Reading the interface between a minibinder and a phage tail assembly protein

A methionine on a loop of this phage tail assembly protein sat among a cluster of aromatic side chains from the starting design, a 92-residue helical minibinder. Beyond that cluster, the binder's second and fourth helices lay against a mixture of greasy and charged target residues.

Target sequence: MANDAVKTEFTFELPKGYVDEKGQTHREVTMREITGADQEAMLNPQLRNNPAKMLTALLARVITKLGTLEGRQVDAGVTANMFKSDRDFLILKLKEIDSGPEMDIDVECPDCGKKFKAMLDISDFFGK

Starting binder: SDYEFSEEFREKFQSRARRIIRYKLEKGYDGEDVLLDFWLYYRFFRFAYRVVYDYFRSQGLEDAEEIREKLASLSIDEIFDLAEEIADEINQ

In silico complex, binder last:
């Protein structure tokens, strides 16, 4: 394996990209791993009880580059205004980067009756 | 791992999660959003659980099963709240 023993940043291309105030589209995103400080910040009740706000705040912390935007230029105002599909893409990438214990949650779809495992079957449930 | 849920707590967490996920799906929330939001919530709950676990150990509970029983006596919301208080105290 190549020299990747300590890889702390990961770069992806966003499905749609963030369109800034000048109309420039930023498609390349670099994220770092979630740290203890991020985890402590997300304990805030106003964030942990509001998934959209939690994701906005978390992305603002972990995105280190978004096109030509770097560091603190990628703030909550930017991440709140990213397209839904780009935000969903980033959650899935965070899940891949931050492998941890998963819990099977058996759920039945109320519309069709199909049974699925919420954490394992996300793409199968809604994409196929 | 010391941070694994007891069987009792695991069942409590799964039962609550199942109710919330089903409720949101029935209300017409986008299913992918519901599941992704839940993964994010669970991810940070595991951290909160660990914070409280370590706190109880630091207070003199040395047996992992005893700590898990004490955690199982708390609600999910109480664990989150306590974890925030503990983290704030440590970080000044």
């Amino acid at each position: 394996m190549a020299n990747d023993a300590v890889k702390t940043e990961f770069t992806f291309e966003l499905p749609k990209g963030y369109v800034d105030e000048k109309g420039q589209t930023h498609r390349e995103v670099t994220m770092r791993e979630i740290t203890g400080a991020d985890q402590e910040a997300m304990l805030n009740p106003q964030l942990r009880n509001n998934p959209a706000k939690m994701l906005t705040a978390l992305l603002a912390r972990v995105i280190t580059k978004l096109g030509t935007l770097e560091g603190r230029q990628v703030d909550a105002g930017v991440t709140a205004n990213m397209f839904k599909s780009d935000r969903d893409f980033l959650i899935l990438k965070l899940k891949e980067i931050d492998s941890g214990p998963e819990m099977d949650i058996d759920v039945e779809c109320p519309d069709c009756g199909k049974k699925f495992k919420a954490m394992l079957d996300i793409s199968d449930f809604f994409g196929k | 791992s010391d941070y694994e849920f007891s069987e009792e707590f695991r069942e409590k967490f799964q039962s609550r999660a199942r109710r919330i996920i089903r409720y949101k799906l029935e209300k017409g929330y986008d299913g992918e959003d519901v599941l992704l939001d839940f993964w994010l919530y669970y991810r940070f709950f595991r951290f909160a659980y660990r914070v409280v676990y370590d706190y109880f150990r630091s207070q003199g509970l040395e047996d992992a099963e005893e700590i898990r029983e004490k955690l199982a006596s708390l609600s999910i919301d109480e664990i989150f709240d306590l974890a925030e208080e503990i983290a704030d105290e440590i970080n000044q």

Structures and outcomes alike were computed rather than measured, with each edit's effect inferred from how a structure prediction model scored the interface. Each mutant was made from, and compared with, the best design so far, called the reference. All edits were to the binder.

The first edit, p.Phe13Asp, replaced a ring in the binder's first helix that rested against the target's Met103. It was predicted to diminish binding sharply. The model could not place the mutant with confidence, so there were no reliable new contacts to read. A short, charged aspartate was probably a poor substitute for a ring beside a hydrophobic methionine.

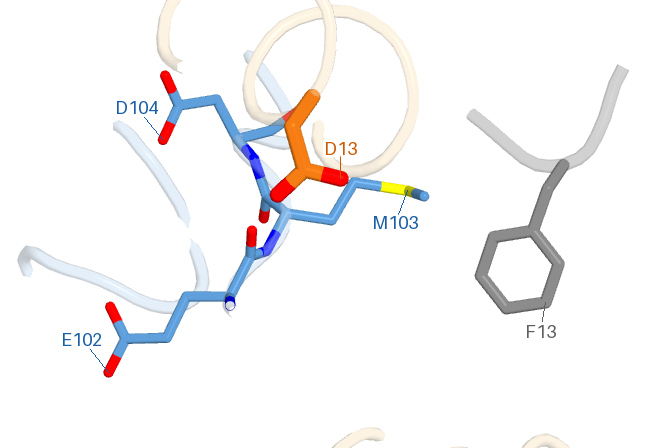
The p.Phe13Asp mutant laid onto the earlier pose near target Glu102, Met103 and Asp104, with the old side chain gray, the new one orange and target residues blue. Throughout, dashed lines are the polar contacts of just the one model drawn; the text follows the consensus of the predictions, so the two can differ.

In the second helix, p.Phe44Tyr added a hydroxyl to a ring that touched the target's Ile34, Gln39, Met42, Met54 and Leu58. Predicted binding improved, and this mutant became the reference. The tyrosine kept Met42 and Met54, reached target Leu43, Leu47 and Arg48, and hydrogen bonded to the backbone of Met42 and Asn44. Elsewhere, binder Phe47 picked up target Ile34, while binder Asp30 lost its salt bridge to target Lys84. The site seemed to suit a ring with a polar tip that could engage exposed backbone.

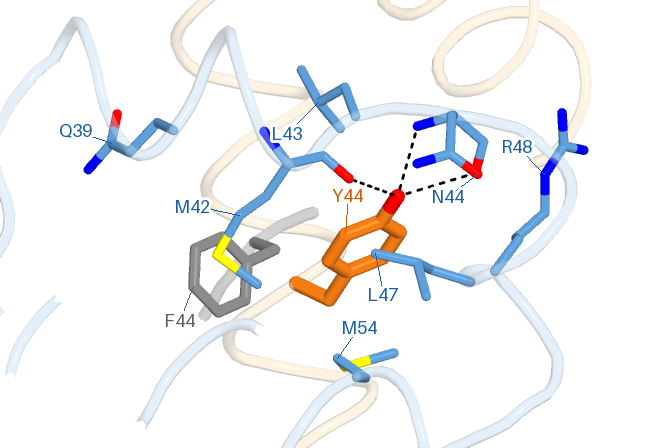
The p.Phe44Tyr edit with target Gln39, Met42, Leu43, Asn44, Leu47, Arg48 and Met54.

Near the end of the fourth helix, p.Asn91Gln lengthened a side chain that hydrogen bonded to the backbone of target Glu40. The result was a large predicted loss. Glutamine made no lasting contact with the target, and binder Glu26 and Glu32 came away from target Pro110 and Phe125, respectively. The extra carbon may have misplaced the amide, though one missing hydrogen bond hardly explained so large a drop.

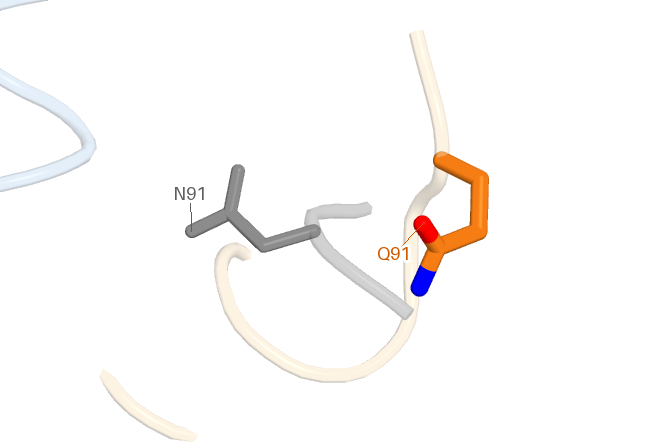
The p.Asn91Gln edit, with the old binder laid onto the new pose and no target residue near enough to draw.

With p.Phe38Val, a small branched side chain replaced a second-helix ring lying against the target's Ile105 and Met119. This mutant was predicted to bind far worse. Its placement on the target was uncertain, but valine plausibly lacked the reach to cover those hydrophobic residues.

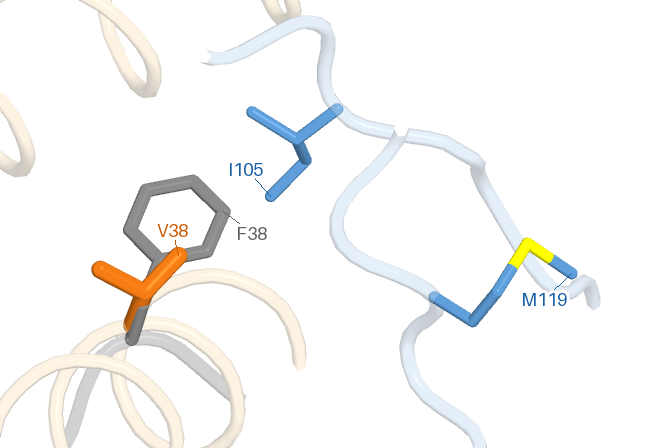
The p.Phe38Val edit beside target Ile105 and Met119.

At the same position, p.Phe38Tyr put a hydroxyl on the ring that met Ile105 and Met119. It was inferior by the score, though less severely than valine. Tyrosine kept both neighbors, added target Ala118 and hydrogen bonded to the backbone of Met103, while binder Glu32 moved near the like-charged target Asp88. That repulsion, or the cost of burying a hydroxyl, may have outweighed the new bond. Together, the two mutants suggested a preference for a large, wholly nonpolar side chain.

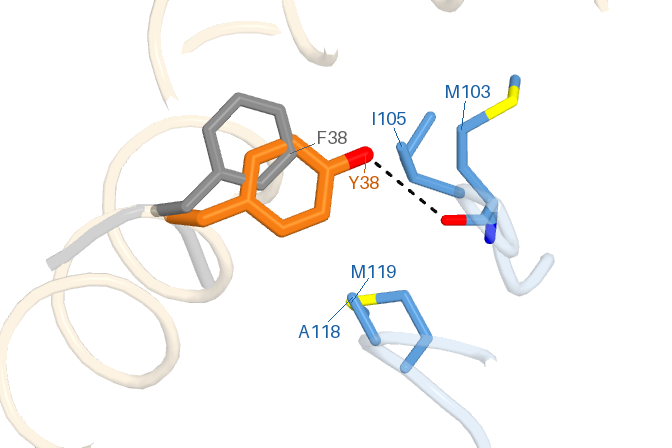
The p.Phe38Tyr edit among target Met103, Ile105, Ala118 and Met119.

Farther along the second helix, p.Val51Ile added one carbon to a residue touching the target's Leu43. Predicted binding was greatly reduced. Isoleucine only grazed Leu43, and other contacts disappeared: binder Tyr42 with the backbone of target Pro101, binder Tyr44 with target Leu47, and binder Ile90 with target Glu40. The added bulk may have disturbed a close fit.

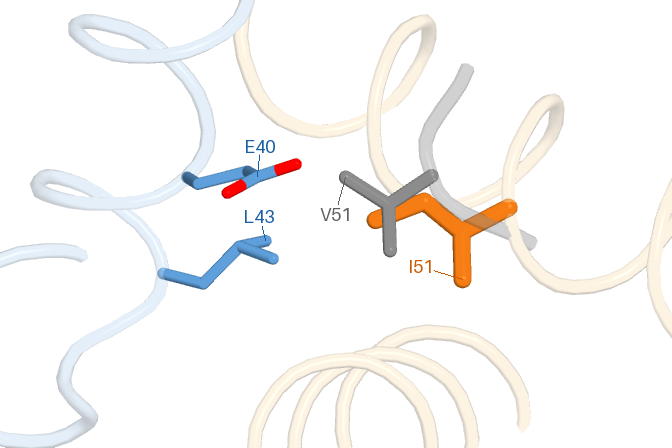
The p.Val51Ile edit next to target Glu40 and Leu43.

The edit p.Glu84Asn changed a fourth-helix glutamate that lay along the target's Leu43, Asn44 and Pro45 and formed a salt bridge with Arg48. A large predicted loss followed, and the model found no convincing arrangement for the complex. Shorter and neutral, asparagine probably gave up both the charge pairing and some of the packing.

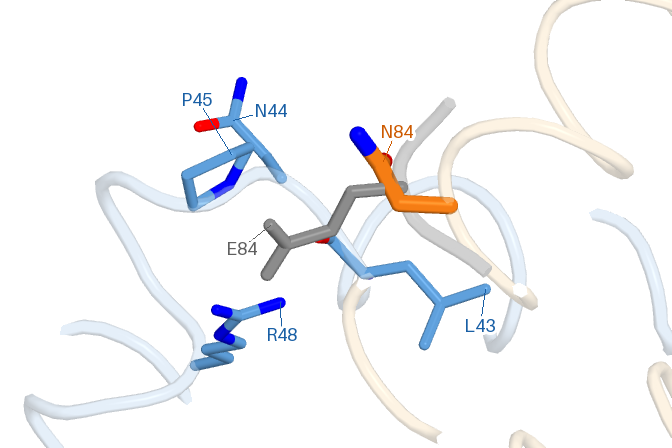
The p.Glu84Asn edit with target Leu43, Asn44, Pro45 and Arg48.

Early in the second helix, p.Asp33Asn neutralized an aspartate that paired with the target's Lys84 but also sat close to the negatively charged Asp88. The edit was predicted to diminish binding greatly. No trustworthy placement emerged, and the likely reading was that attraction to the lysine mattered more than repulsion from the aspartate.

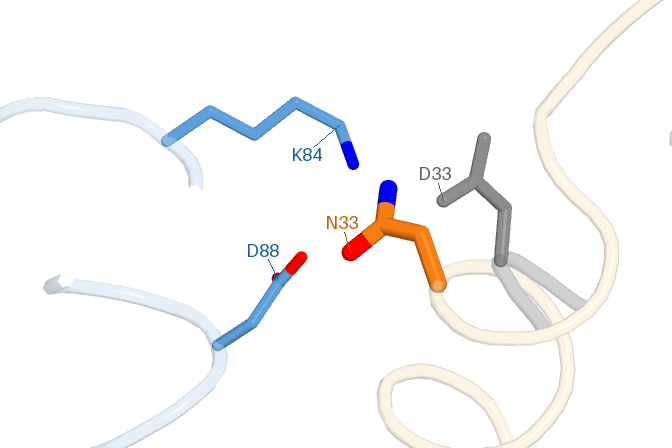
The p.Asp33Asn edit near target Lys84 and Asp88.

Another substitution there, p.Asp33Tyr, offered Lys84 and Asp88 an aromatic ring in place of the acid. By the score, it was far inferior. Tyrosine leaned on Lys84 but could not form a salt bridge. Since a similarly sized replacement and a bulky one both fared badly, the negative charge appeared to be what counted.

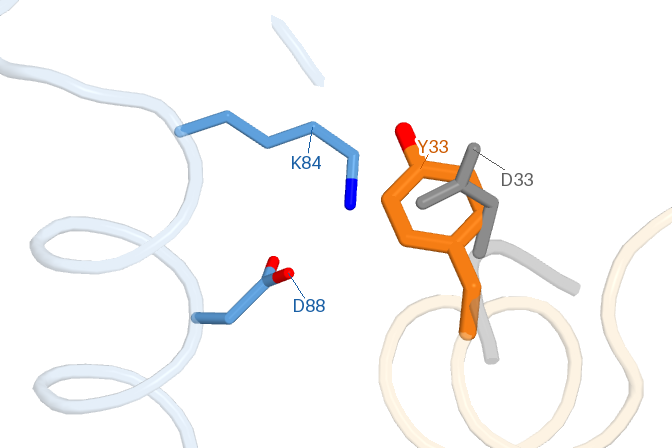
The p.Asp33Tyr edit near target Lys84 and Asp88.

In the binder's opening loop, p.Glu4Val replaced a glutamate that had no consistent contact with the target. The mutant was predicted to bind much worse, and its position on the target was left in doubt. The contacts did not explain this result.

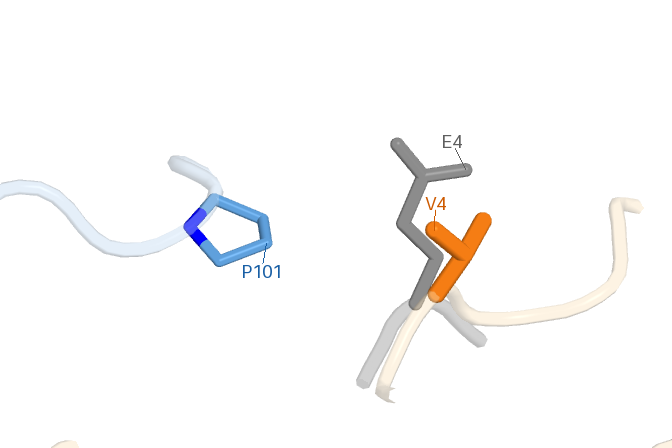
The p.Glu4Val mutant laid onto the earlier pose, with target Pro101.

Midway along the second helix, p.Arg43Leu exchanged an arginine, salt bridged to the target's Asp98, for a hydrophobic residue. This was predicted to boost binding greatly, and the mutant became the reference. The new leucine settled against target Met54, while binder Arg46 took over the salt bridge to Asp98. Binder Phe5 also reached target Pro101, although binder Tyr44 lost its contacts with target Met42. The gain probably came from matching a greasy patch with a greasy side chain while a neighbor preserved the charge pair.

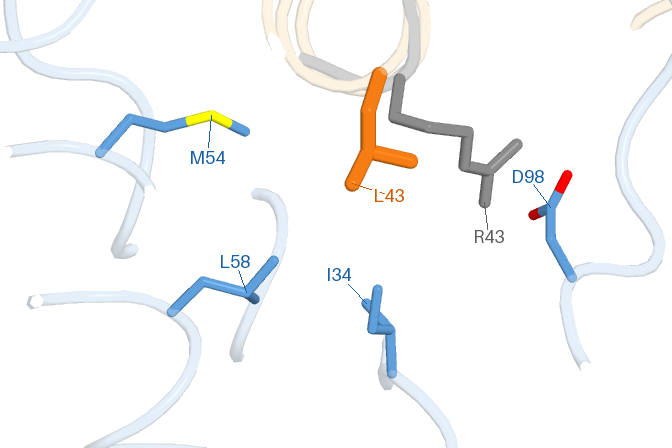
The p.Arg43Leu edit with target Ile34, Met54, Leu58 and Asp98.

In the fourth helix, p.Phe80Leu trimmed a ring that rested on the target's Arg48. Predicted binding was essentially unchanged, so the reference stayed. Leucine touched the same arginine, suggesting that this contact did not require an aromatic ring.

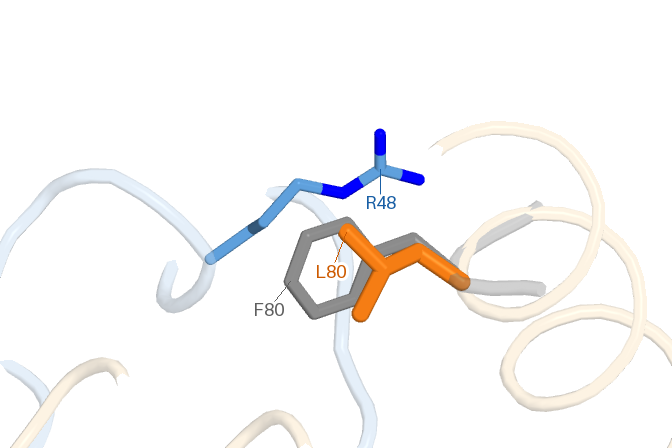
The p.Phe80Leu edit beside target Arg48.

The edit p.Ile90Leu moved the branch point of a fourth-helix side chain lying against the target's Glu40. There was no clear predicted gain or loss. Leucine kept that contact, binder Val51 also reached Glu40, and binder Arg50 hydrogen bonded to target Gln39. Meanwhile, binder Asn91 lost its bond to the Glu40 backbone. These small shifts may have canceled out.

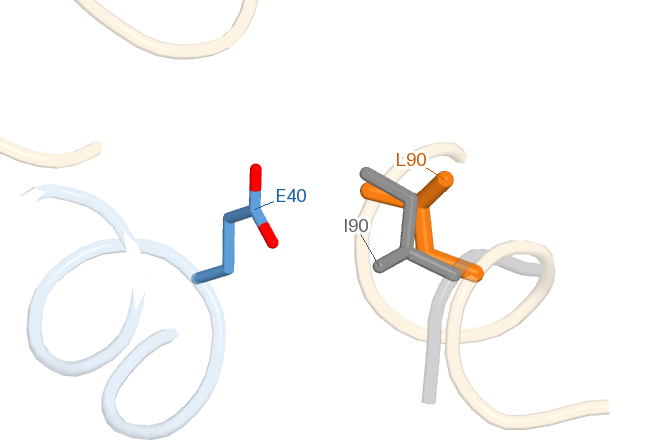
The p.Ile90Leu edit beside target Glu40.

At the start of the second helix, p.Gly31Leu added a side chain where glycine had made no lasting target contact. The mutant was about level with the reference by the score. Leucine reached the target's Phe116 and Phe125, so there was room for it, but extra hydrophobic contact here apparently added little.

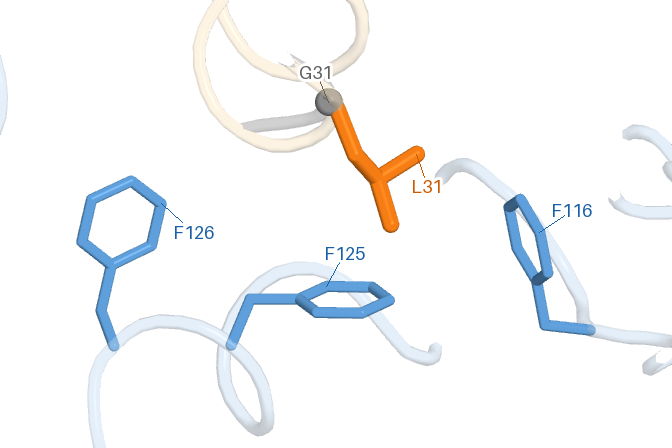
The p.Gly31Leu edit near target Phe116, Phe125 and Phe126.

With p.Ala83Gly, the fourth helix lost a methyl group that touched the target's Leu43. The mutant was predicted to bind about as well as the reference. Glycine only brushed Leu43, and binder Asn91 again lost its backbone hydrogen bond to target Glu40. Neither contact seemed essential in this design, which further suggested that the earlier glutamine at position 91 had done more than break a bond.

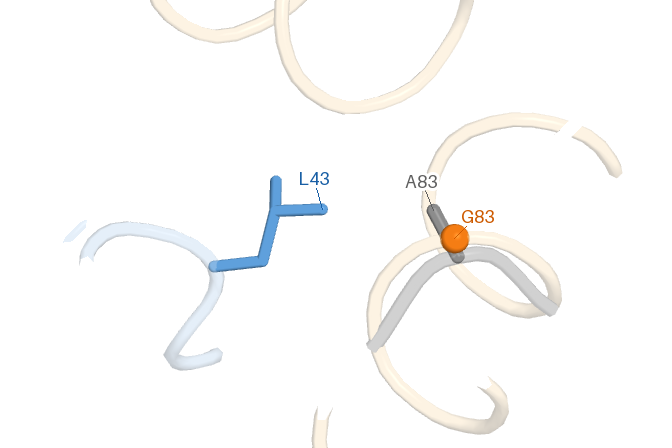
The p.Ala83Gly edit beside target Leu43.

Back in the second helix, p.Arg50Asn shortened and neutralized a residue that skimmed the target's Gln39, Gly100 and Pro101. Predicted binding held roughly steady. Asparagine hydrogen bonded to Gln39, while binder Arg18 gained contact with target Ile105 and binder Val51 with target Glu40. The position appeared tolerant of either polar side chain.

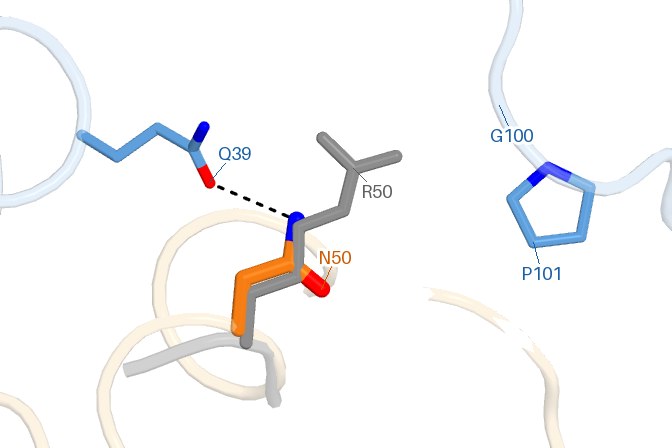
The p.Arg50Asn edit with target Gln39, Gly100 and Pro101.

The best design overall carried p.Arg43Leu/p.Phe44Tyr, neighboring edits in the second helix. It was predicted to bind far better than the starting design, and its interface was modelled with confidence.

Final binder: SDYEFSEEFREKFQSRARRIIRYKLEKGYDGEDVLLDFWLYYLYFRFAYRVVYDYFRSQGLEDAEEIREKLASLSIDEIFDLAEEIADEINQ

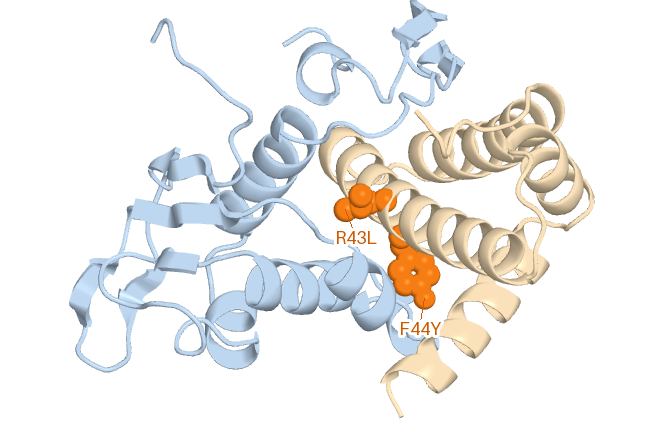
The final complex, with the target pale blue, the binder pale orange and the side chains that differ from the start shown as orange spheres.

For this target, the predictions favored a hydrophobic face on the binder's second helix, with polar groups in specific places. Binder position 43 did best with leucine against target Met54, leaving binder Arg46 to pair with target Asp98. Position 44 favored tyrosine, whose ring met the same methionine and whose hydroxyl could reach the backbone of target Asn44. Phenylalanine was preferred at binder position 13, beside target Met103, and at 38, beside target Met119, as was the compact valine at 51, against target Leu43. Binder Leu35, Leu36, Trp39, Leu40 and Phe47 supplied further modelled packing but were never varied.

Around that face, the predictions favored acids at binder positions 33 and 84, facing the target's Lys84 and Arg48, respectively. They also favored keeping binder Asn91 and Glu4, for less clear reasons. The changes to avoid were neutralizing those acids, putting an acid at position 13, shrinking or hydroxylating the ring at 38, and enlarging the side chain at 51 or 91. Binder positions 31, 50, 80, 83 and 90 tolerated the substitutions tried, but added contacts alone brought no predicted gain.